# Antibody mutants at a helical surface of a Prevotella resolvase HTH protein

The antibody covers a largely helical surface of a resolvase HTH domain-containing protein from Prevotella. This surface combines charged side chains, a methionine and a tyrosine with accessible backbone where a helix runs into a loop.

Target sequence: MRLITLEQEEEVVRLYRSEKYTIKQICKMTGVLSEQTIYRILRERNIPKREIRIITKKISVSLDHETELILDKIKAKNLSKYICDIIKKQELLTK

Starting antibody Fv: VH: QITLKESGPTLVKPTQTLTLTCTFSGFSLNDDNMMFSWIRQPPGKALEWLALIFTVGNTSNNPSLKSRLTVTKDTSKNQVVLTMTNMDPVDTATYYCARTTPYLALDYWGQGTLVTVSS VL: DIQMTQSPSSLSTSVGDRVTITCRASQGIDDDLAWYQQKPGKAPKLLIYEATNLQSGVASRFSGSGSGTDFTFTISSLQPEDVATYFCQQSKGHRPTFGQGTKLEIK

Backbone model:
Amino acid sequence: MRLITLEQEEEVVRLYRSEKYTIKQICKMTGVLSEQTIYRILRERNIPKREIRIITKKISVSLDHETELILDKIKAKNLSKYICDIIKKQELLTK
Amino acid sequence: QITLKESGPTLVKPTQTLTLTCTFSGFSLNDDNMMFSWIRQPPGKALEWLALIFTVGNTSNNPSLKSRLTVTKDTSKNQVVLTMTNMDPVDTATYYCARTTPYLALDYWGQGTLVTVSS
Amino acid sequence: DIQMTQSPSSLSTSVGDRVTITCRASQGIDDDLAWYQQKPGKAPKLLIYEATNLQSGVASRFSGSGSGTDFTFTISSLQPEDVATYFCQQSKGHRPTFGQGTKLEIK
């Protein structure tokens, strides 16, 4: 009775390929109850593993004046992505 | 600016069917990722979630009411419609529609409409 | 269904005071919790989502913390306009449930 409909499966794939939503969010957006079911759908449909920038947490930070001026000069198209990339790069360099 | 507005009757007799329409605006016309919920609040009481309509149009209804509830979405009219059968005086409440986020919070609410069920 | 229990049910305090309201889930809900403010005769307003994230346009005196089963909502310095009922909502599954609310008043 509670089997996944074709429409739900297609929606899972559509949302997955959009590269905007986590697996948990895809469950919540489609009515699919488990993440395991999402992975099964993707495997059975031979959907390639994606590389996504998933936003899982938002934070607010206070900037001093010097930092504010530096960020203004950069004019990154996606500031959040720019900052995330810098943090990841710095972690690699400390190893 | 995102707005939602509930419309429909404010007085219903017991056993009648209630139909409420939520009209939304300020969204992209082709935003396929929209979800909506219906919620009610009896006077002086806690909120009760009624139904969630997912992105593709399937629904999750409150199981204590599920045989009475039908929720549909008409994106061409920017509307979500709640139908609730066999109304009873205990169903007297303010009914809200709300936009539902991918993490299932309710970030925009309509003003609500009070529906009174009396004989 | 996941039951949400708020404490206290009502609270009376003074302008400028720190306000703390708690919410407990009957089972683990990770960080899938939201906090709302509702003034009399008005629709609820989302303040906090995913336990800790401040909704856009919401004053910074509001905050949330916790995960799992125990959650806390805080107003750092109560303002007169904060008189309202506050409630939590879990969203772990596809059947959201709400706490019963905490009525906040100024002495």
């Amino acid at each position: 009775m509670r089997l996944i409909t074709l429409e739900q499966e297609e929606e899972v794939v559509r949302l997955y390929r959009s590269e905007k939503y986590t697996i948990k969010q895809i469950c919540k957006m489609t009515g699919v109850l488990s993440e395991q079911t999402i992975y099964r759908i993707l495997r059975e449909r031979n959907i390639p593993k994606r590389e996504i920038r998933i936003i899982t947490k938002k934070i607010s930070v206070s900037l001093d004046h010097e930092t504010e001026l530096i960020l203004d000069k950069i004019k990154a198209k996606n500031l959040s992505k720019y900052i995330c990339d810098i943090i990841k790069k710095q972690e690699l360099l400390t190893k | 600016q995102i707005t939602l507005k509930e419309s429909g009757p404010t007085l219903v007799k017991p056993t009648q069917t209630l139909t409420l329409t939520c009209t939304f605006s300020g969204f992209s016309l082709n935003d396929d990722n929209m979800m909506f919920s219906w919620i009610r609040q009896p006077p002086g009481k806690a909120l009760e979630w009624l139904a969630l309509i997912f992105t593709v149009g399937n629904t999750s209804n409150n199981p204590s009411l599920k045989s009475r509830l039908t929720v549909t979405k008409d994106t061409s009219k920017n509307q979500v419609v709640l139908t609730m059968t066999n109304m009873d005086p205990v169903d007297t409440a303010t009914y809200y529609c709300a936009r539902t986020t991918p993490y299932l919070a309710l970030d925009y609410w309509g003003q609500g409409t009070l529906v009174t069920v009396s004989s | 269904d996941i039951q949400m229990t708020q404490s206290p049910s009502s609270l009376s305090t003074s302008v400028g005071d720190r306000v703390t309201i708690t919410c407990r889930a009957s089972q683990g809900i990770d960080d899938d919790l939201a906090w709302y403010q509702q003034k009399p005769g008005k629709a609820p307003k989302l303040l906090i989502y995913e336990a800790t994230n401040l909704q856009s346009g919401v004053a910074s005196r509001f905050s949330g913390s916790g995960s799992g089963t125990d959650f806390t909502f805080t107003i750092s310095s109560l303002q007169p306009e904060d008189v309202a009922t506050y409630f939590c909502q879990q969203s772990k599954g596809h059947r959201p449930t709400f706490g019963q609310g905490t009525k906040l008043e100024i002495k």

All structures are predicted, and each outcome comes from comparing modelled interfaces, with nothing measured. Residues are numbered sequentially along each chain, without an antibody numbering scheme.

In the starting model, the heavy-chain loops reach target E7, Q8, E11 and R14 and extend across Y21, Q25 and the stretch from K28 to G31. The light chain meets target K24, K28, G31 and L33. Each mutant is built on the running best and compared with it, beginning with this design.

## The helix end and the patch around target M29

The first mutant changes H to N at light-chain position 94, in CDR-L3, and is predicted to be neutral. Histidine rests against target loop residues G31 and L33. Asparagine keeps both contacts and adds a hydrogen bond to the G31 backbone, which may only repay the cost of taking polar groups out of water. Histidine stays.

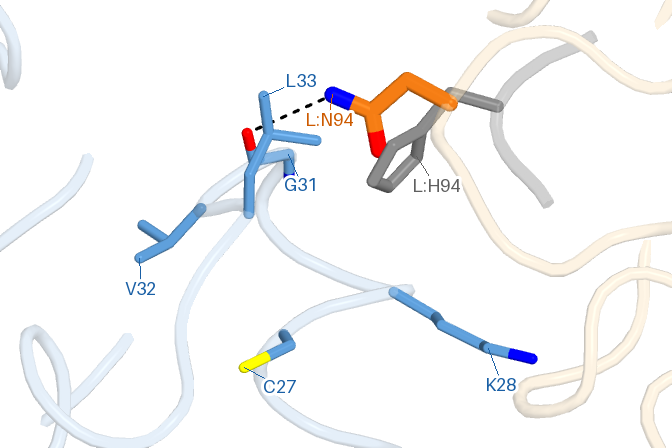
H to N at light-chain position 94 beside target G31 and L33, with the old side chain gray, the new one orange and target residues blue. Throughout, dashed lines are the polar contacts of just the one model drawn; some don't hold up in repeat predictions, and the text doesn't count them.

Changing P to Q at heavy-chain position 102, in CDR-H3, is expected to help, and this mutant becomes the running best. Both residues lie against target Y21, Q25 and M29, while a salt bridge appears elsewhere between heavy-chain D32 and target R14. A flexible side chain with a polar tip may suit this partly polar patch, and removing proline may also let the loop settle differently.

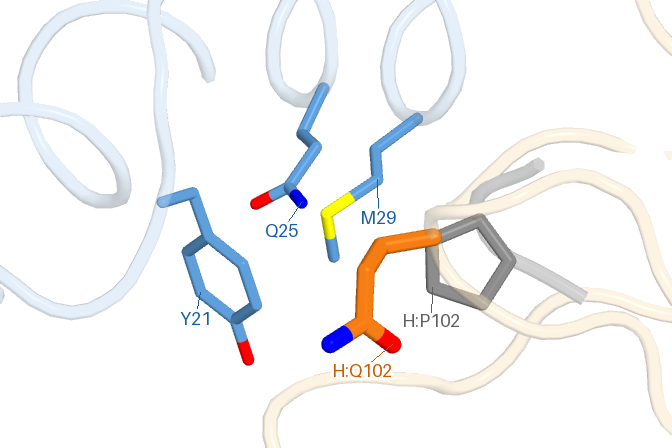
P to Q at heavy-chain position 102, with target Y21, Q25 and M29.

At the same heavy-chain site, Q to F at position 102 underperforms in silico. Phenylalanine touches the same target residues, so the contacts alone do not explain the decline. A rigid, wholly nonpolar ring may adapt less well to the patch than glutamine, which is retained.

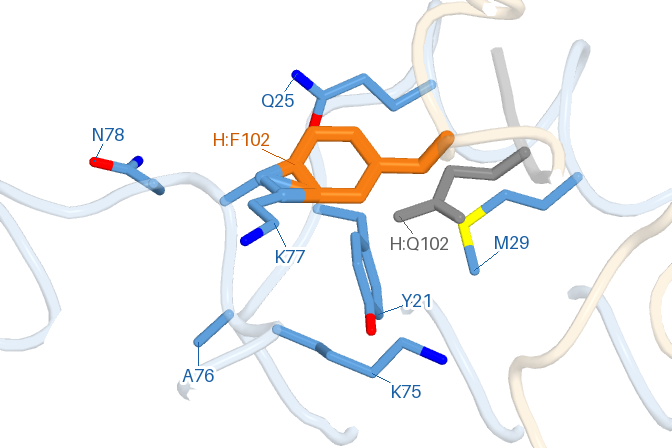
Q to F at heavy-chain position 102, with target Y21, Q25, M29 and K75 to N78.

## The CDR-H2 face and its surroundings

The mutation N to A at heavy-chain position 58, in CDR-H2, is computed to make little difference and is not kept. Asparagine contacts target Q8 and hydrogen bonds to the T30 backbone, whereas alanine keeps only the Q8 contact. That hydrogen bond therefore appears dispensable.

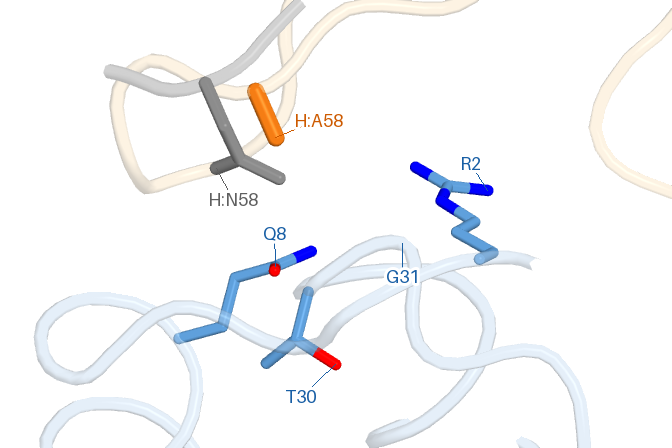
N to A at heavy-chain position 58, with target Q8, T30 and G31.

A heavy-chain double mutant, F to D at position 54 and R to Q at position 99, is predicted to be strongly deleterious and is set aside. In the running best, F54 of CDR-H2 spans target K28, M29, T30 and G31, while R99 of CDR-H3 has no persistent target contact. The mutant cannot be placed reliably on the target, so its contacts are unknown. Exchanging a broad aromatic face for a small charged group is a plausible cause, but the arginine could also matter by supporting its loop.

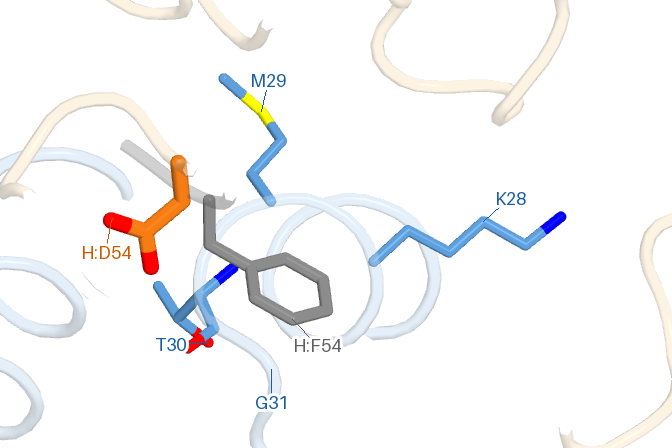
F to D at heavy-chain position 54, with the mutant laid onto the earlier pose beside target K28 to G31.

Combining N to D at heavy-chain position 58 with Y to D at light-chain position 49 is computed to be highly unfavorable, and neither is kept. Aspartate 58 only grazes target Q8 and lacks the bond to T30. Heavy-chain T55 loses its hydrogen bond to target E11 and its backbone pairing with M29, and heavy-chain F54 leaves target K28. Light-chain position 49, in the framework, has no lasting target contact with either residue. A new negative charge near the target's acidic E7 and E11 may disturb CDR-H2, although an indirect effect of the framework mutation is also possible.

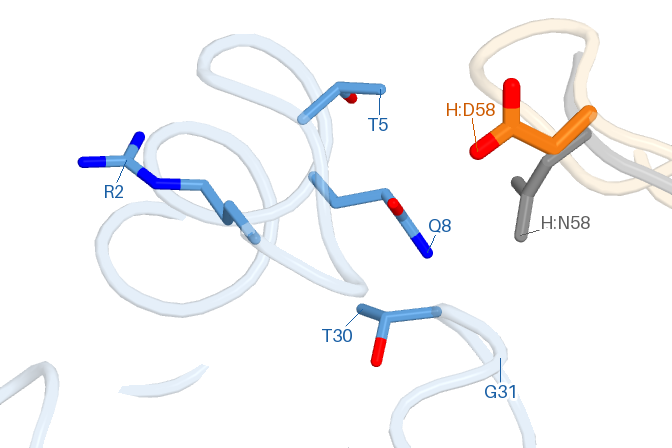
N to D at heavy-chain position 58, with target R2, Q8 and T30.

## Residues around target K28 and behind the interface

The heavy-chain pair M to Q at position 35 and A to S at position 105 outperforms the running best in silico, and both are carried forward. In CDR-H1, methionine 35 leans on target M29, whereas glutamine hydrogen bonds to the backbone of target K28. Position 105, in CDR-H3, makes no consistent target contact before or after. An amide may suit the backbone available at the helix end, but neither mutation is tested alone.

Here too, heavy-chain T55 loses its bond to target E11 and its backbone pairing with M29, and heavy-chain F54 leaves target K28. Those losses by themselves therefore need not set a design back.

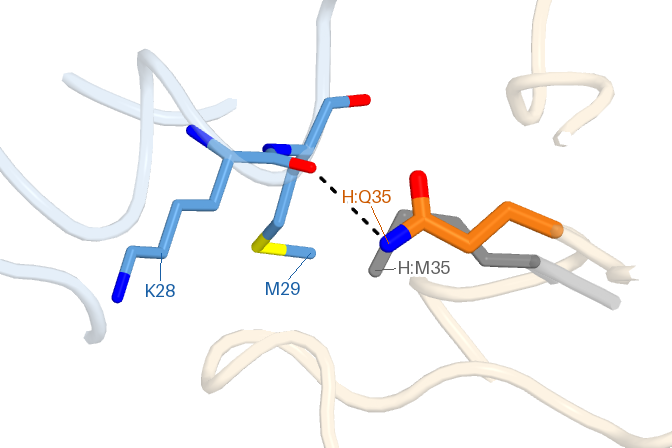
M to Q at heavy-chain position 35, with target K28 and M29.

A mutant with Q to N at heavy-chain position 102 and H to Y at light-chain position 94 is predicted to bind worse and is dropped. The shorter asparagine keeps target M29 but no longer reaches Y21 or Q25. Histidine 94, in this background, touches target G31 and L33 and bonds to the C27 backbone. Tyrosine preserves these contacts, spreads onto C27, K28 and V32, and bonds to the V32 backbone. Heavy-chain Y103 also gains a hydrogen bond to target Q25, while heavy-chain N33 parts from M29. Lost reach at position 102 may outweigh the gains, or the tyrosine may carry a cost of its own.

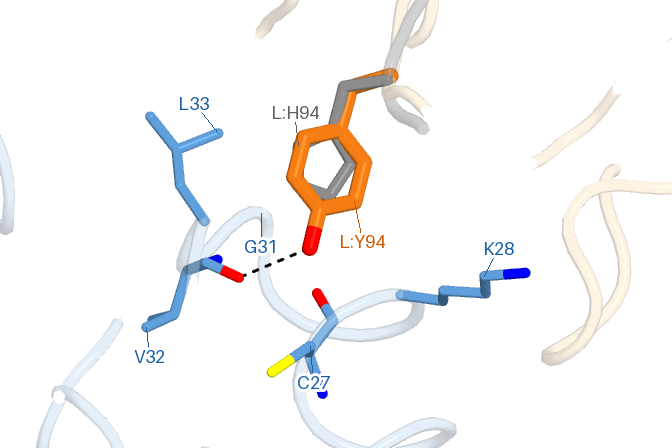
H to Y at light-chain position 94, with target C27, K28 and G31 to L33.

Changing L to P at heavy-chain position 29, in CDR-H1, is expected neither to help nor to hurt. Neither residue engages the target steadily, and a new contact between heavy-chain D32 and target L15 brings no evident advantage. Leucine remains.

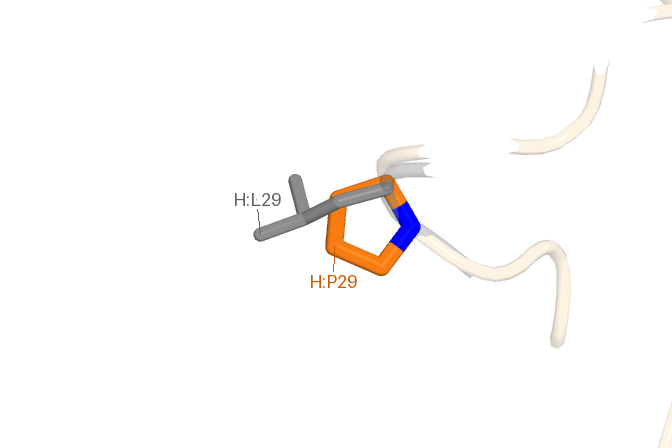
L to P at heavy-chain position 29, with no target residue close enough to draw.

In CDR-L2, N to S at light-chain position 53 is predicted to be neutral and is not adopted. Both small polar residues lack a regular partner on the target, which is consistent with the outcome.

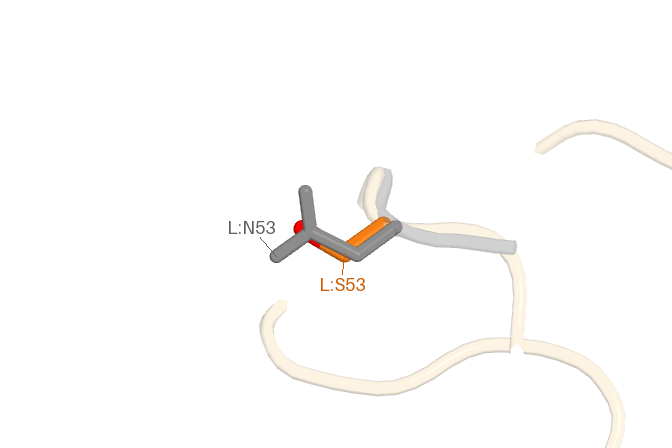
N to S at light-chain position 53, with no target residue in drawing range.

The mutation P to F at light-chain position 96, in CDR-L3, is computed to be favorable and joins the running best. Neither residue holds a contact with the target. Elsewhere, heavy-chain D32 gains target L15, heavy-chain N33 and Q102 lose M29 and Y21 respectively, and the backbone of light-chain S91 loses its bond to target K28. These shifts offer no clear explanation. The ring may improve packing within the antibody and so adjust how its loops are presented.

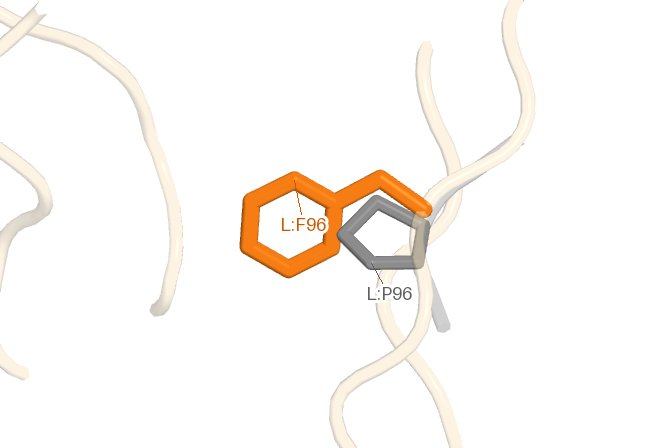
P to F at light-chain position 96, with the old binder laid onto the new pose and no target residue near enough to draw.

## CDR-H3 and CDR-L1 along the lysine-bearing helix

Substituting L to D at heavy-chain position 104 is expected to hurt, so leucine stays. Both side chains lie against target K28, but aspartate forms no salt bridge with it. Heavy-chain Q35 trades its bond to the K28 backbone for contact with target M29, while light-chain H94 regains its bond to target C27. Lysine has a long hydrocarbon stem below its charged tip, and this position may favor a nonpolar partner for that stem.

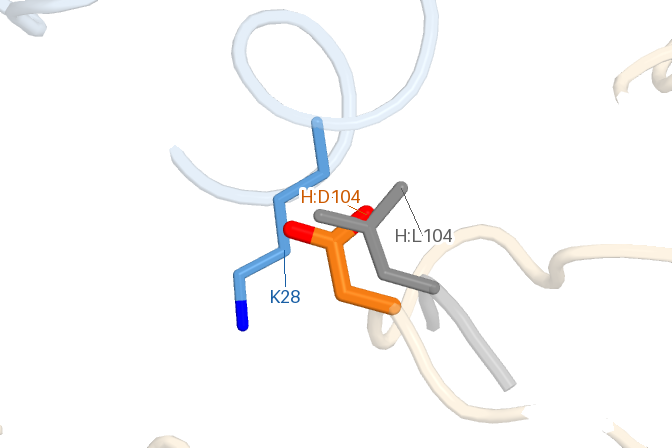
L to D at heavy-chain position 104, with target K28.

Next door, Y to F at heavy-chain position 103 performs on a par with the running best in silico. Either ring only brushes target Q25 and K28, suggesting that the hydroxyl contributes little here. Tyrosine is retained.

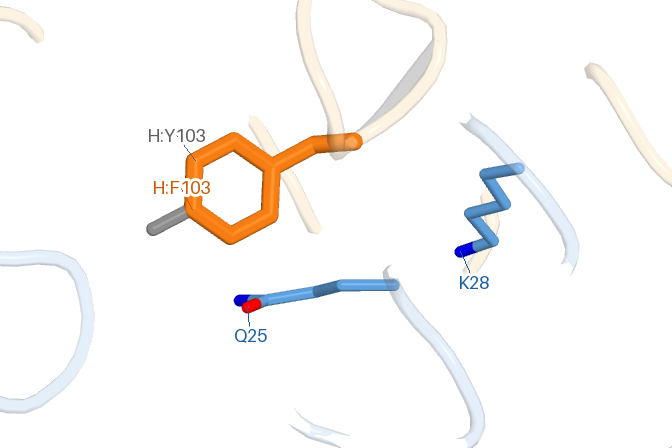
Y to F at heavy-chain position 103, with the old binder laid onto the new pose beside target Q25 and K28.

With Q to K at heavy-chain position 102, the antibody is predicted to bind about as well as before, and glutamine stays. Lysine keeps target Q25 and M29 and recovers Y21, while heavy-chain F54 loses M29. Lysine and glutamine are both long, flexible and polar at the tip, a combination that proline, phenylalanine and asparagine lack. That shape may matter more here than charge.

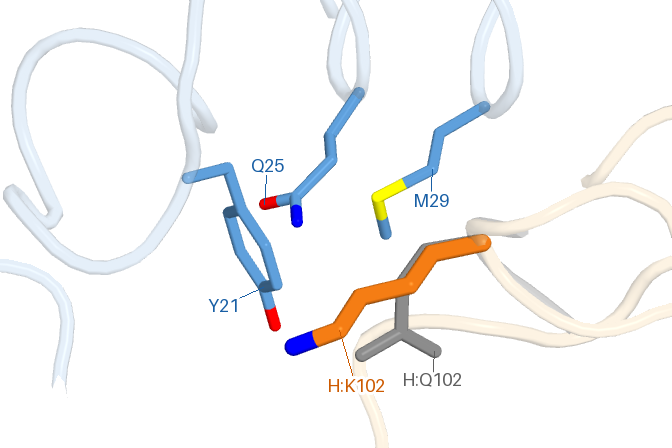
Q to K at heavy-chain position 102, with target Y21, Q25 and M29.

In CDR-L1, D to E at light-chain position 32 is computed to be neutral and is not carried forward. Aspartate forms salt bridges with target K24 and K28. The longer glutamate bridges only to K28 but also rests against it. That added contact may offset the loss, and light-chain D31 remains available to pair with target K24.

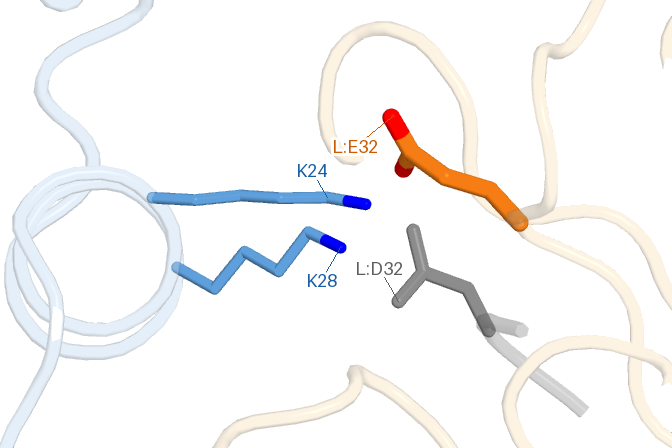
D to E at light-chain position 32, with target K24 and K28.

## The heavy-chain contact face and the light-chain periphery

Two heavy-chain mutations together, T to H at position 55 and L to P at position 104, are predicted to be deleterious, and neither is kept. Threonine by now only skims target E11 and M29, whereas histidine sits more fully against E11. Proline, like leucine, touches target K28. Heavy-chain Q102 gains target Y21, and light-chain H94 gains K28 and a bond to the V32 backbone, so the contacts do not readily account for the result. Proline may constrain CDR-H3, or histidine may crowd CDR-H2.

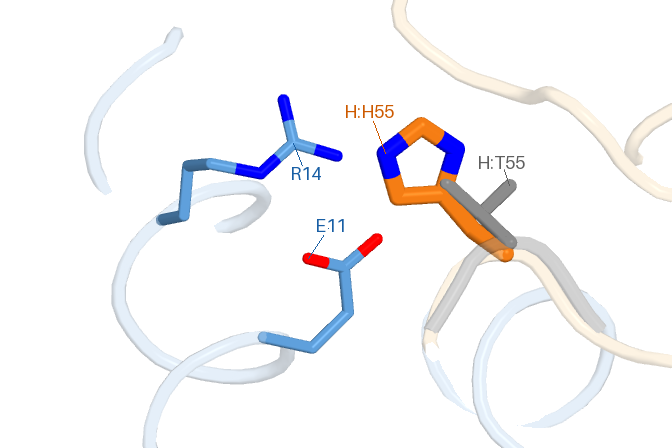
T to H at heavy-chain position 55, with the old binder laid onto the new pose beside target E11 and R14.

The single mutation F to I at heavy-chain position 54 underperforms by a wide margin in silico, and phenylalanine stays. The ring covers target M29, T30 and G31, while isoleucine reaches only T30. Heavy-chain Q35 and N58 lose their bonds to the target backbone. New interactions, including a hydrogen bond from heavy-chain N58 to target Q8 and a salt bridge from light-chain E50 to target K28, do not compensate. Hydrophobicity alone thus seems insufficient. A flat ring can probably lie across the helix end and its glycine in a way that a branched side chain cannot.

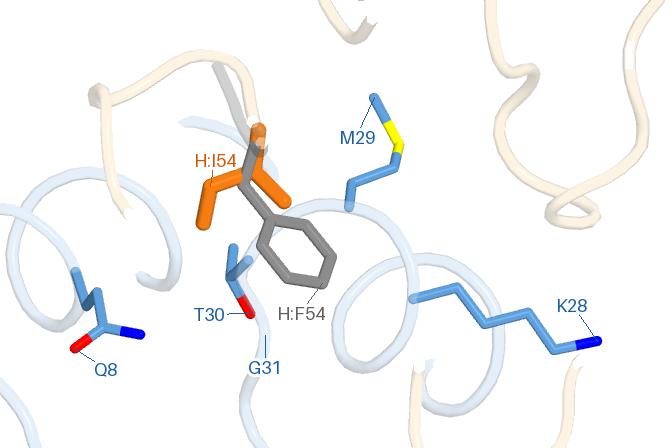
F to I at heavy-chain position 54, with target Q8 and K28 to G31.

Changing N to G at light-chain position 53 is expected to have little effect, and asparagine remains. Neither residue contacts the target consistently, although heavy-chain N33 regains target M29. Together with the serine mutant, this suggests that the position tolerates small residues.

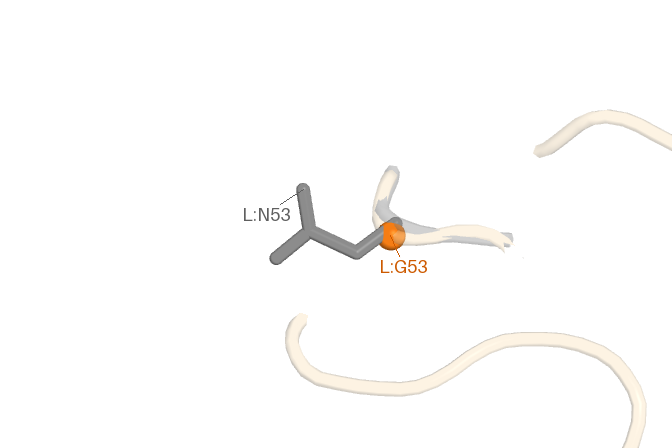
N to G at light-chain position 53, with the old binder laid onto the new pose and no target residue close enough to draw.

## The whole interface

The best design carries P to Q at heavy-chain position 102, M to Q at heavy-chain position 35, A to S at heavy-chain position 105 and P to F at light-chain position 96. It is predicted to bind far better than the starting antibody, and its interface is modelled with confidence.

Final design: VH: QITLKESGPTLVKPTQTLTLTCTFSGFSLNDDNMQFSWIRQPPGKALEWLALIFTVGNTSNNPSLKSRLTVTKDTSKNQVVLTMTNMDPVDTATYYCARTTQYLSLDYWGQGTLVTVSS VL: DIQMTQSPSSLSTSVGDRVTITCRASQGIDDDLAWYQQKPGKAPKLLIYEATNLQSGVASRFSGSGSGTDFTFTISSLQPEDVATYFCQQSKGHRFTFGQGTKLEIK

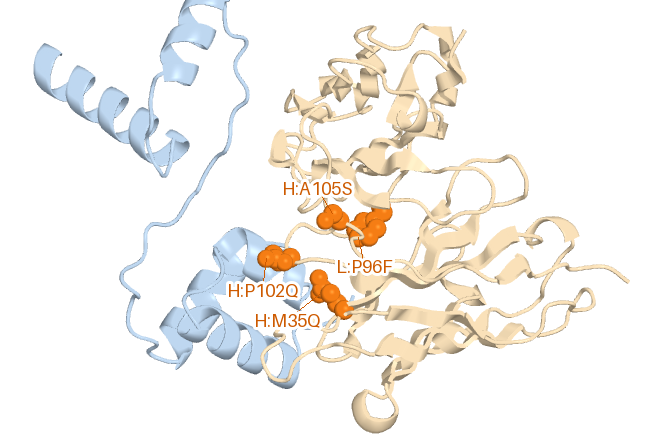
The final complex, with the target pale blue, the binder pale orange and side chains that differ from the start as orange spheres.

The predictions favor a binder that surrounds the helix end from target K28 to G31. On the heavy chain, this means an aromatic ring at position 54, a nonpolar leucine at 104 against target K28, and a long, flexible, polar-tipped residue at 102 over target Q25 and M29. Heavy-chain Q35, which bonds to the K28 backbone, is favored together with S105, and light-chain F96 appears to help indirectly.

Around this center, acidic side chains meet the target's basic ones. Light-chain D31 pairs with K24, light-chain D32 with K24 and K28, and heavy-chain D32 with R14 and K20, though no mutant removes these charges. Heavy-chain V56, also untested, covers target E7, Q8 and E11. Heavy-chain positions 29, 58 and 103 and light-chain positions 53 and 94 tolerate the single mutations tried.

The predictions disfavor losing the ring at heavy-chain position 54, placing phenylalanine or proline at 102, and putting aspartate at 104 despite the adjacent target lysine. The paired aspartates at heavy-chain 58 and light-chain 49 are also disfavored, as are heavy-chain H55 with P104 and heavy-chain N102 with light-chain Y94. On this surface, side-chain shape and chemistry at the central positions appear to count for more than added contacts.